Refining a minibinder against a bacterial ferredoxin

The starting design is a 93-residue minibinder that finds no reliable resting place on its target, a bacterial ferredoxin. Every structure here is predicted, and every outcome is computed from those structures rather than measured.

Target sequence: MTPPAATDRDGAPEGEEGAMRVRVDTDKCCGSGMCVLTAPDVFDQRDEDGIVRLLDERPPEHAWPDVREAAVGCPAQAIEADED

Starting design: RLSRKEYLRRQVKFAKNNKNHFIDVLKLEIKFIKELLKDEGFSEKDKEALKRFVKKMFGFFEEILDLFEELGVDEDLEIFMKKTIDELKDILN

Co-folded model of the target and the binder:
Amino acid sequence: MTPPAATDRDGAPEGEEGAMRVRVDTDKCCGSGMCVLTAPDVFDQRDEDGIVRLLDERPPEHAWPDVREAAVGCPAQAIEADED
Amino acid sequence: RLSRKEYLRRQVKFAKNNKNHFIDVLKLEIKFIKELLKDEGFSEKDKEALKRFVKKMFGFFEEILDLFEELGVDEDLEIFMKKTIDELKDILN
């Protein structure tokens, strides 16, 4: 095996390729709730005003497609999903 | 932890208490989606992701409309939601 260190599969820093950090800008948030619909484990919404609340800044890999969909569909561009 | 059913009820409650804001936000969302789908720089991969998002929206909004009718909201909200669902249907076609 050419990579016996298995840095990509085994001992590699896990945050290099697959790390996702999610940020929300509550000042931009319009309260649509679409992010909670799309990724309910990552986003929450206040009952009183609908403002988004971030539940998990570094979601597990299985949630990443849902986070990307939420960020793409956000009309106020209040969601940023940074991938290293 | 929020189930889909509880999330739907929270959205209906929000719409009832914040009618104008709810309508304005959804109008903005629909406009944004339409603009992205027309953007020639928007990759086919991203267009597919956006269309999957719209399919989720469509199904979710049909459920919200059912709850609007069941729980009794302003007629304006029902009319707007029906119009919005029709627009999503057109986008998917």
């Amino acid at each position: 095996m050419t990579p016996p260190a298995a840095t990509d599969r085994d001992g590699a820093p896990e945050g290099e390729e697959g790390a996702m950090r999610v940020r929300v800008d509550t000042d931009k948030c319009c309260g649509s709730g679409m992010c909670v619909l799309t990724a309910p484990d990552v986003f929450d919404q206040r009952d009183e005003d609908g403002i988004v609340r971030l539940l998990d800044e570094r979601p597990p890999e299985h949630a990443w497609p849902d986070v990307r969909e939420a960020a793409v569909g956000c009309p106020a561009q209040a969601i940023e999903a940074d991938e290293d | 932890r929020l189930s889909r059913k509880e999330y739907l009820r929270r959205q209906v409650k929000f719409a009832k208490n914040n009618k104008n804001h709810f309508i304005d936000v959804l109008k903005l969302e629909i406009k944004f989606i339409k603009e992205l789908l027309k953007d020639e720089g928007f990759s086919e991969k991203d267009k597919e992701a956006l269309k999957r998002f719209v399919k989720k929206m469509f199904g979710f909004f049909e459920e919200i409309l059912d709850l609007f009718e069941e729980l009794g909201v302003d007629e304006d909200l029902e009319i707007f939601m029906k119009k919005t669902i029709d627009e999503l249907k057109d986008i998917l076609n």

Each design is made from the incumbent, the best design so far, and compared with it. Mutations are always in the binder.

1. Q: L36, in helix 2, has no contacts that can be trusted while the pose is unsettled. What does L36->K do? A: The modelled interface improves, and this design becomes the incumbent. K36 makes no lasting contact with the target, so the contacts do not explain the gain.

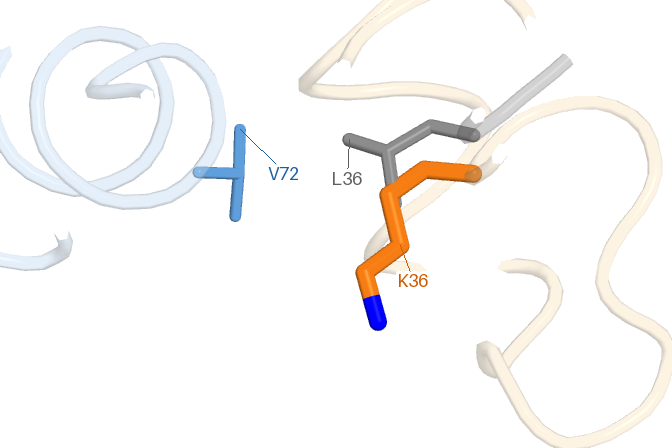
L36->K near target V72, with the old side chain gray, the new one orange and the target blue. In every panel, a dashed line is a polar contact in that particular model; a bond that most other predictions lack is treated as absent in the text.

2. Q: R1, in the loop that begins the binder, has no consistent partner on the target. How does R1->S fare? A: It scores about level with the incumbent and is not kept. S1 rests against target P40 and hydrogen-bonds to D41, while binder Y7 gains a hydrogen bond to the target's G33 backbone. These additions appear to count for little.

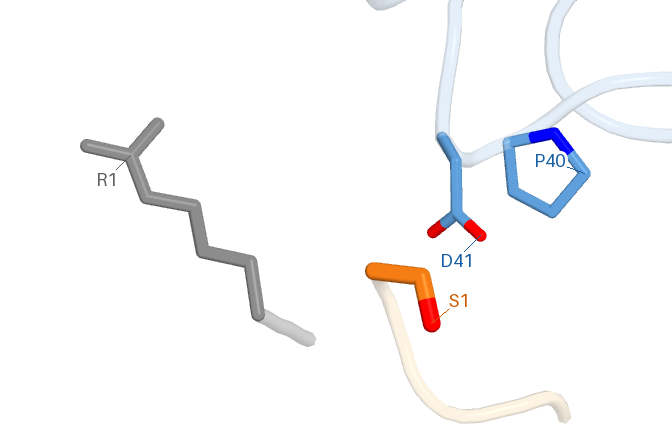
R1->S beside target P40 and D41, with the old binder overlaid on the new pose.

3. Q: A49, in helix 3, only grazes target E69 and V72. What follows from A49->I? A: The modelled interaction gets stronger, and I49 is kept. It packs against target R68, E69 and V72, and binder K56 now leans on E69 too. The larger side chain probably fills space along this target helix that alanine leaves empty.

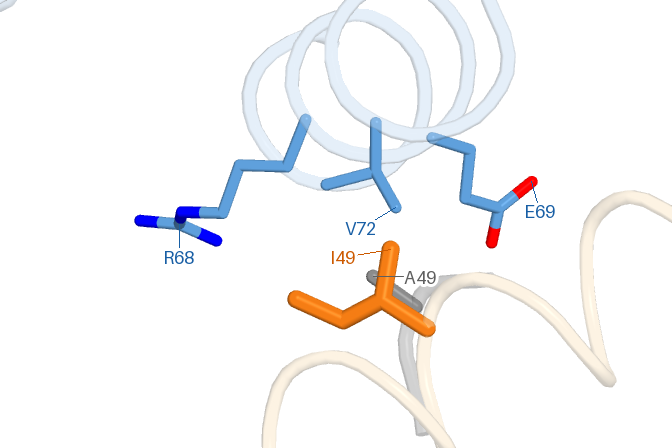
A49->I with target R68, E69 and V72.

4. Q: In the new incumbent, R1 lies against target D41 and forms a salt bridge with it. What does R1->S do in this setting? A: The modelled interface is essentially unchanged, so R1 stays. S1 just brushes target P40 and D41, and binder Q11 gains a hydrogen bond to target Q45. The terminal salt bridge seems dispensable.

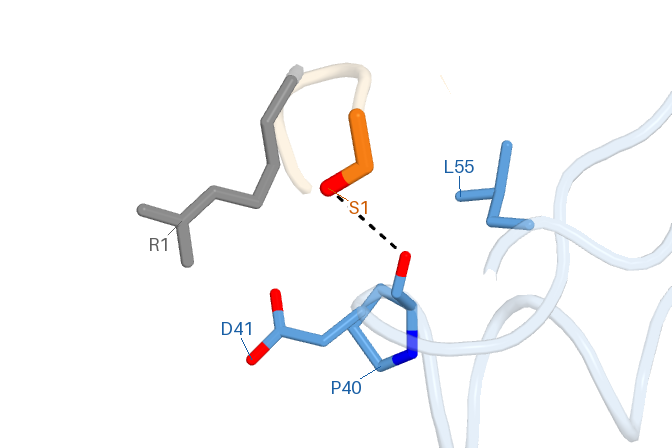
R1->S with target P40, D41 and L55.

5. Q: R52, in helix 3, packs against target E69 and forms a salt bridge with it. How does R52->Q compare? A: It scores about the same, and the incumbent stands. Q52 hardly reaches E69, and binder K56 stops packing there. This charge pair apparently contributes little overall.

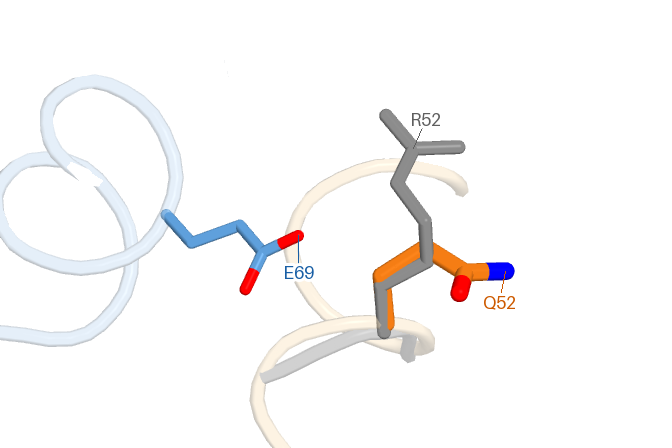
R52->Q next to target E69.

6. Q: R1 pairs with target D41, F14 in helix 1 skims target G31 and D49, and F32 in helix 2 covers target G73, C74 and P75. What comes of combining R1->S, F14->L and F32->Y? A: The design scores above the incumbent, and all three mutations carry forward. S1 touches target P40 and hydrogen-bonds to D41, while L14 settles on target D49 and G50. Y32 keeps the ring's packing and adds hydrogen bonds to target Q77 and the V72 backbone. Other contacts come and go, mostly along helix 1. The new hydroxyl is a plausible contributor, but this design cannot apportion the credit.

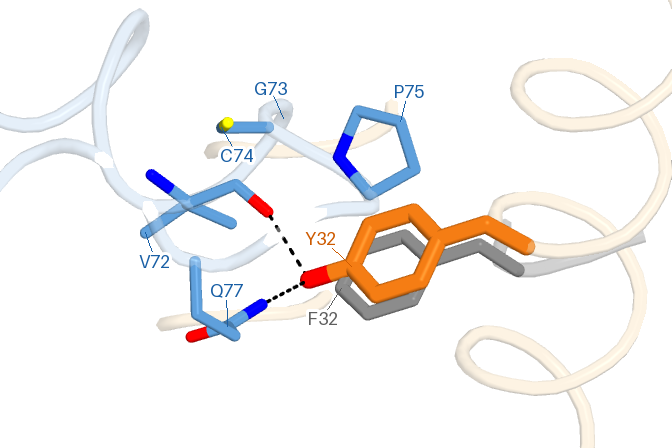
F32->Y with target V72, G73, C74, P75 and Q77.

7. Q: Y32 now both covers target G73 to P75 and hydrogen-bonds to V72 and Q77. What is the effect of Y32->I? A: The modelled interface deteriorates, and Y32 stays. I32 reaches only target P75. Binder K36 picks up a hydrogen bond to the target's V72 backbone, which probably replaces too little of the polar contact that tyrosine supplies.

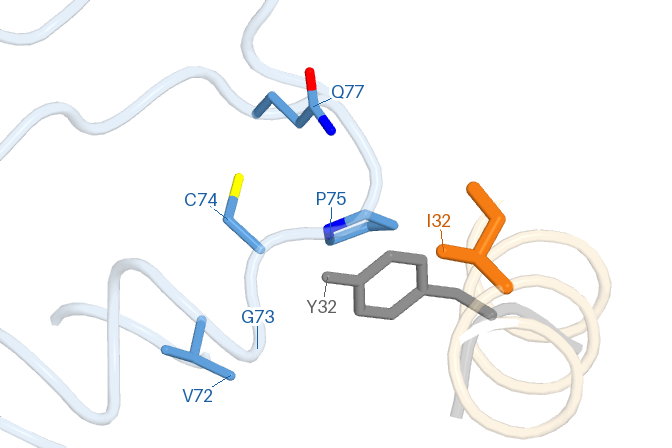
Y32->I beside target V72 to P75 and Q77.

8. Q: K56, in helix 3, forms salt bridges with target D66 and E69 and lies against the latter. Where does K56->R place the design? A: Above the incumbent, which it replaces. R56 retains the salt bridges and packs against target L37 and T38. Its longer, broader side chain likely lets it serve the acidic patch and the neighbouring helix at once.

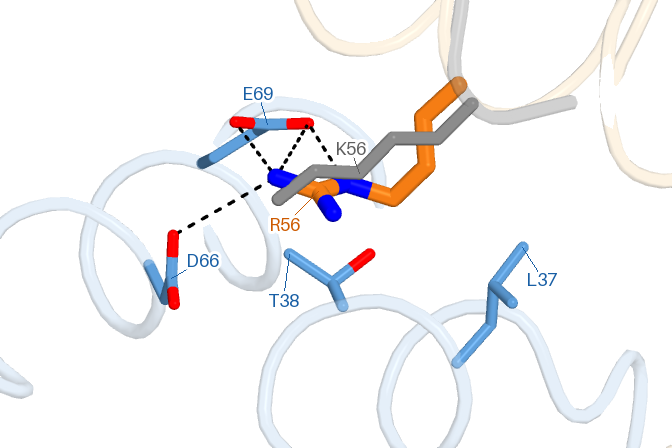
K56->R among target L37, T38, D66 and E69.

9. Q: Y32 still lies over target G73 to P75, with hydrogen bonds to Q77 and the V72 backbone. What happens with Y32->F? A: The modelled interaction gets weaker, and the mutation is dropped. F32 preserves the packing but cannot make those hydrogen bonds. Since only the hydroxyl is removed, polar contact with this edge of the target appears to matter.

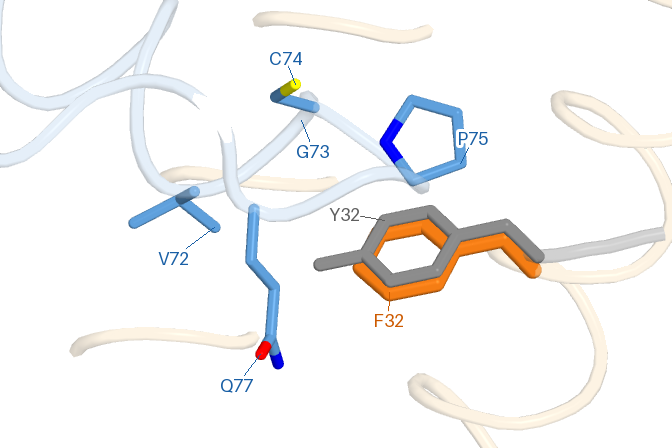
Y32->F with target V72 to P75 and Q77.

10. Q: Starting from the same tyrosine and the same contacts, how does Y32->S fare? A: It scores about level with the incumbent, which remains in place. S32 touches only target P75, and binder F60 loses target M34, but binder K36 now hydrogen-bonds to the backbones of target V72 and C74. This fuller compensation by a neighbour may be why serine is tolerated where isoleucine and phenylalanine are not.

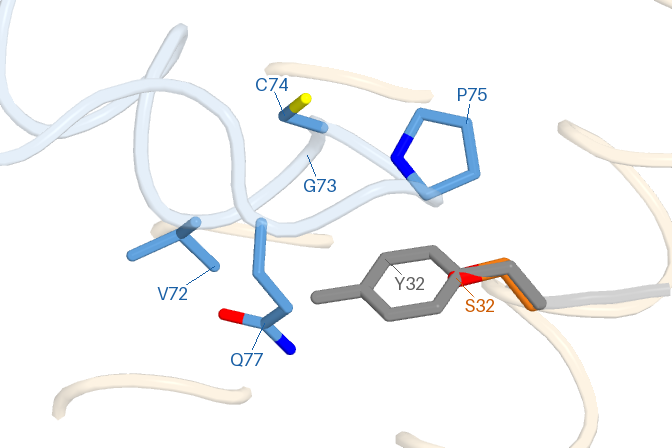
Y32->S near target V72 to P75 and Q77.

11. Q: F53, in helix 3, sits against target M34, E69 and G73, and its backbone hydrogen-bonds to E69. What does F53->H bring? A: The modelled interface improves, and H53 joins the incumbent. It keeps the same packing partners and hydrogen-bonds to E69 through its side chain. A ring that can donate a hydrogen bond probably suits a nearby carboxylate better than a nonpolar ring does.

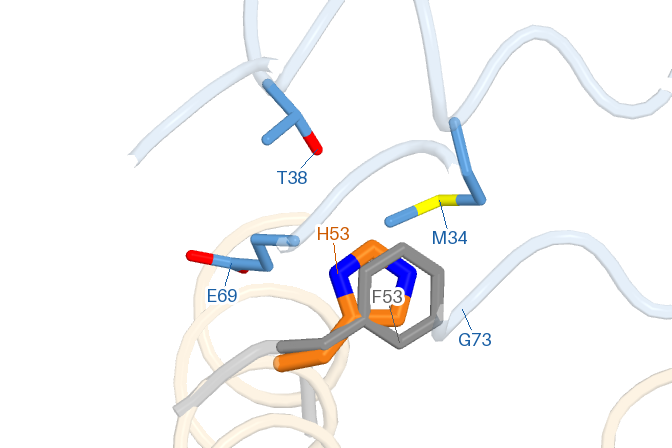
F53->H with target M34, T38, E69 and G73.

12. Q: Q11, in helix 1, hydrogen-bonds to target Q45, while Y32 covers target G73 to P75 and bonds to the V72 backbone. What results from Q11->Y together with Y32->M? A: The pair scores below the incumbent and is set aside. Y11 packs against target G33, M34 and L37, and binder Y7 trades target G33 and L37 for P40. M32 touches target G73 and P75, leaving the V72 bond to binder K36. Lost polar contacts or crowding of Y7 could be responsible, but the two mutations cannot be separated.

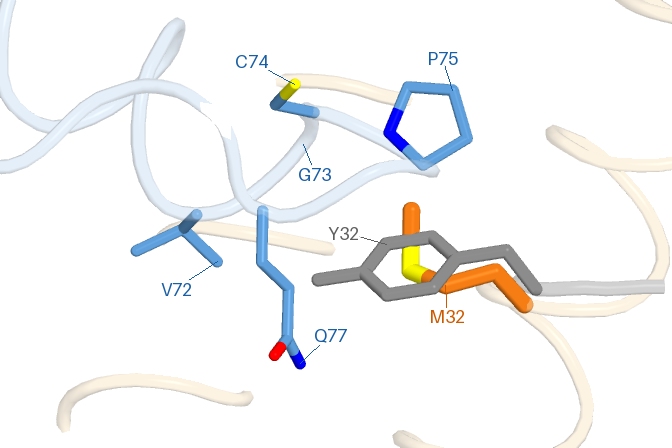
Y32->M alongside target V72 to P75 and Q77.

13. Q: R10, in helix 1, forms salt bridges with target D44 and D47, lies against Q45, and hydrogen-bonds to that residue's side chain and backbone. What does R10->N do? A: The modelled interaction gets much weaker, so R10 stays. N10 has no persistent target contact, and binder R56 slips off target L37, although binder F61 gains target M34. Asparagine, short and uncharged, seems unable to stand in for arginine at this acidic patch.

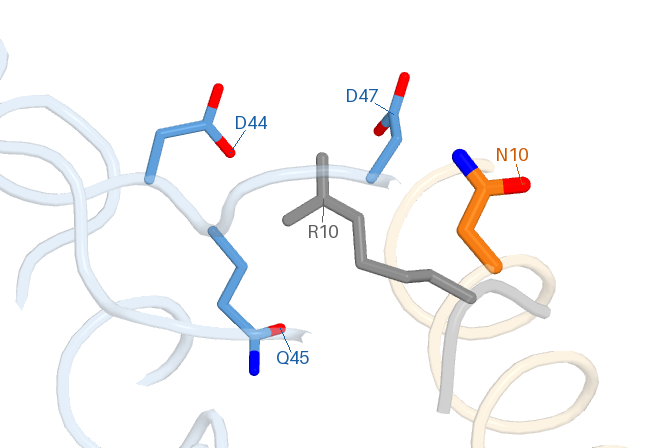
R10->N with target D44, Q45 and D47.

14. Q: L2, in the opening loop, lightly touches target D44, and V25, in helix 2, rests on target C30 and S32. How do L2->N and V25->W fare together? A: The modelled interface deteriorates, and neither is kept. N2 has no stable partner. W25 extends the valine's contacts to target M34, but binder L28 loses target C30 and binder E29 loses its hydrogen bond to target S32. The bulky ring may push its neighbours away, though a cost from N2 cannot be excluded.

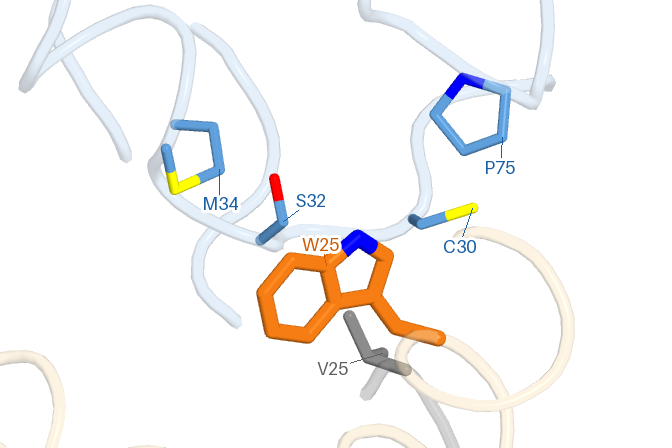
V25->W beside target C30, S32, M34 and P75.

15. Q: E62, in helix 3, makes no regular contact with the target. What follows the charge reversal E62->K? A: The modelled interaction holds about steady, and E62 stays. K62 is equally unengaged, although binder F61 gains contact with target M34. Positive charge seems of little use without an acidic partner within reach.

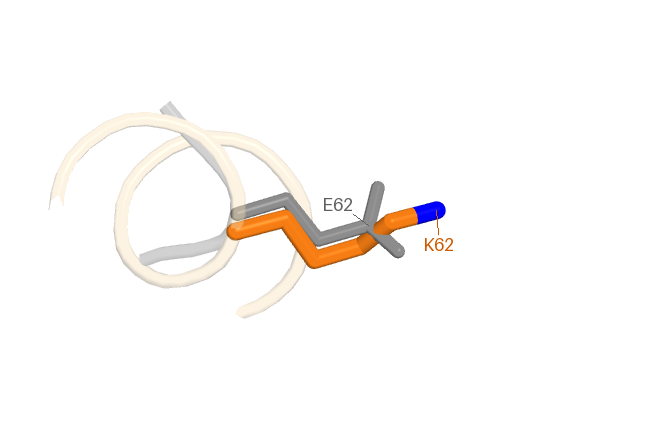
E62->K, with no target residue near enough to draw.

16. Q: In helix 1, R4 grazes target L37, while Y7 packs against target G33, V36 and L37 and hydrogen-bonds to the G33 backbone. What comes of R4->Y with Y7->L? A: This design scores above the incumbent and takes its place. Y4 lies on target L37, L7 on V36 and L37, and binder L8 joins them at L37. Binder R10 and Y32 add packing, while R10, H53 and R56 give up some contact. A snugger nonpolar cluster around L37 may explain the gain, but neither mutation is tested alone.

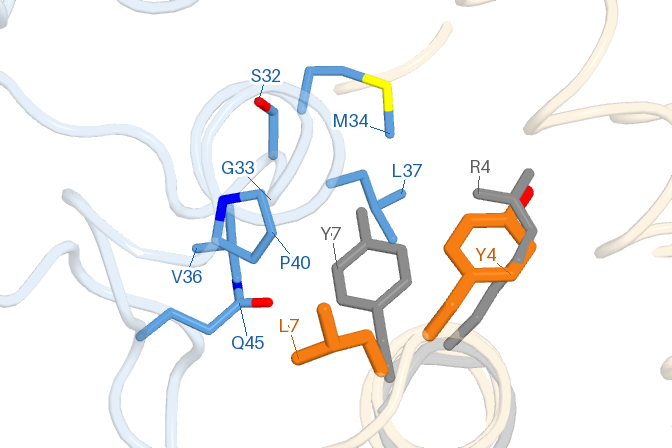
R4->Y and Y7->L with target residues including G33, V36 and L37.

17. Q: In helix 2, L28 touches target C30 and P75, and E29 touches P75 and hydrogen-bonds to target S32. The binder's loop residue F42 rests on target V72. What is the joint effect of L28->I, E29->R and F42->H? A: The modelled interaction gets weaker, and the incumbent stands. I28 retains only P75, and H42 loses hold of V72. R29 keeps the glutamate's partners and adds target M34 and the G73 backbone, while binder M57 loses M34. Lost nonpolar packing may outweigh the additions, though no single mutation can be blamed.

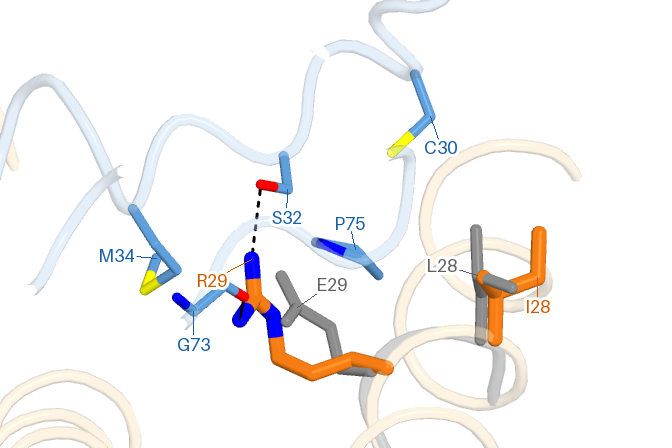
L28->I and E29->R with target C30, S32, M34, G73 and P75.

18. Q: E29 still hydrogen-bonds to target S32 and lies against P75. How does E29->I compare? A: There is no appreciable change, and E29 stays. I29 keeps the P75 contact without the hydrogen bond. Binder S1 and L2 gain contacts while L8 and R10 lose some, including the salt bridge to target D44. These shifts may offset one another, and the bond to S32 seems inessential.

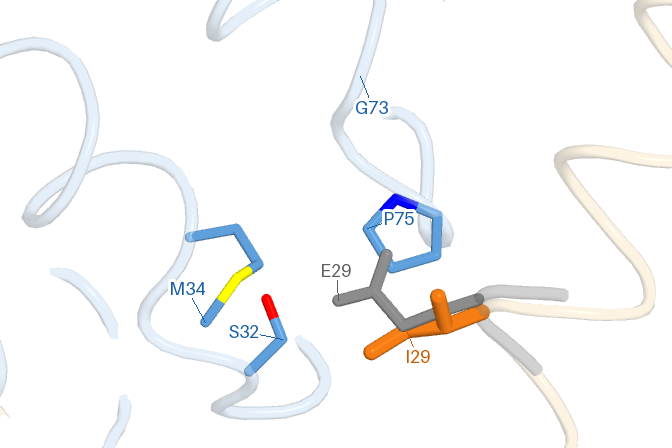
E29->I near target S32, M34, G73 and P75.

The best design overall is design 16, which scores far above the start and has a confidently predicted interface. It carries R1->S, R4->Y, Y7->L, F14->L, F32->Y, L36->K, A49->I, F53->H and K56->R.

Final design: SLSYKELLRRQVKLAKNNKNHFIDVLKLEIKYIKEKLKDEGFSEKDKEILKRHVKRMFGFFEEILDLFEELGVDEDLEIFMKKTIDELKDILN

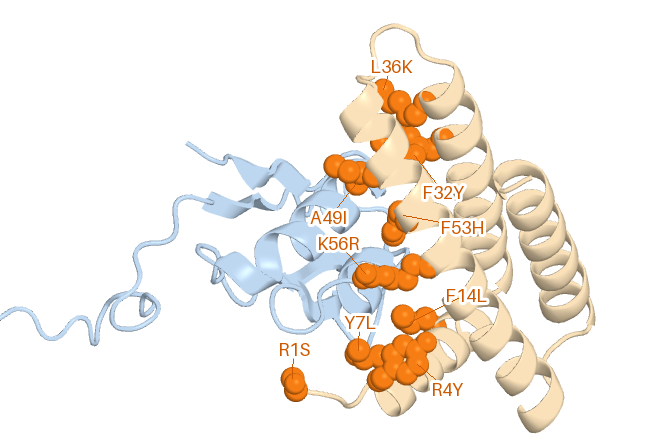
The whole final complex, with the target pale blue, the binder pale orange and side chains that differ from the start as orange spheres.

Against this target, the predictions favor arginines placed directly at the acidic patches: binder R10 at target D44 and D47, and binder R56 at target D66 and E69, with the polar ring of binder H53 also serving E69. They favor nonpolar packing nearby, with binder Y4, L7, L8 and F60 around target L37, binder M57 and F61 on target M34, binder V25 and L28 on target C30, and binder F42 and I49 on target V72. From target V72 to Q77 they favor hydrogen bonding, supplied by binder Y32 or, when that residue is serine, apparently by binder K36.

The predictions argue most strongly against trading R10 for a short, neutral side chain, and also against a purely nonpolar residue at binder position 32. Large rings at binder positions 11 and 25, and reduced packing at 28 and 42, deserve caution, although that evidence comes only from combined mutations. The single changes tried at binder positions 1, 29, 52 and 62 make little predicted difference.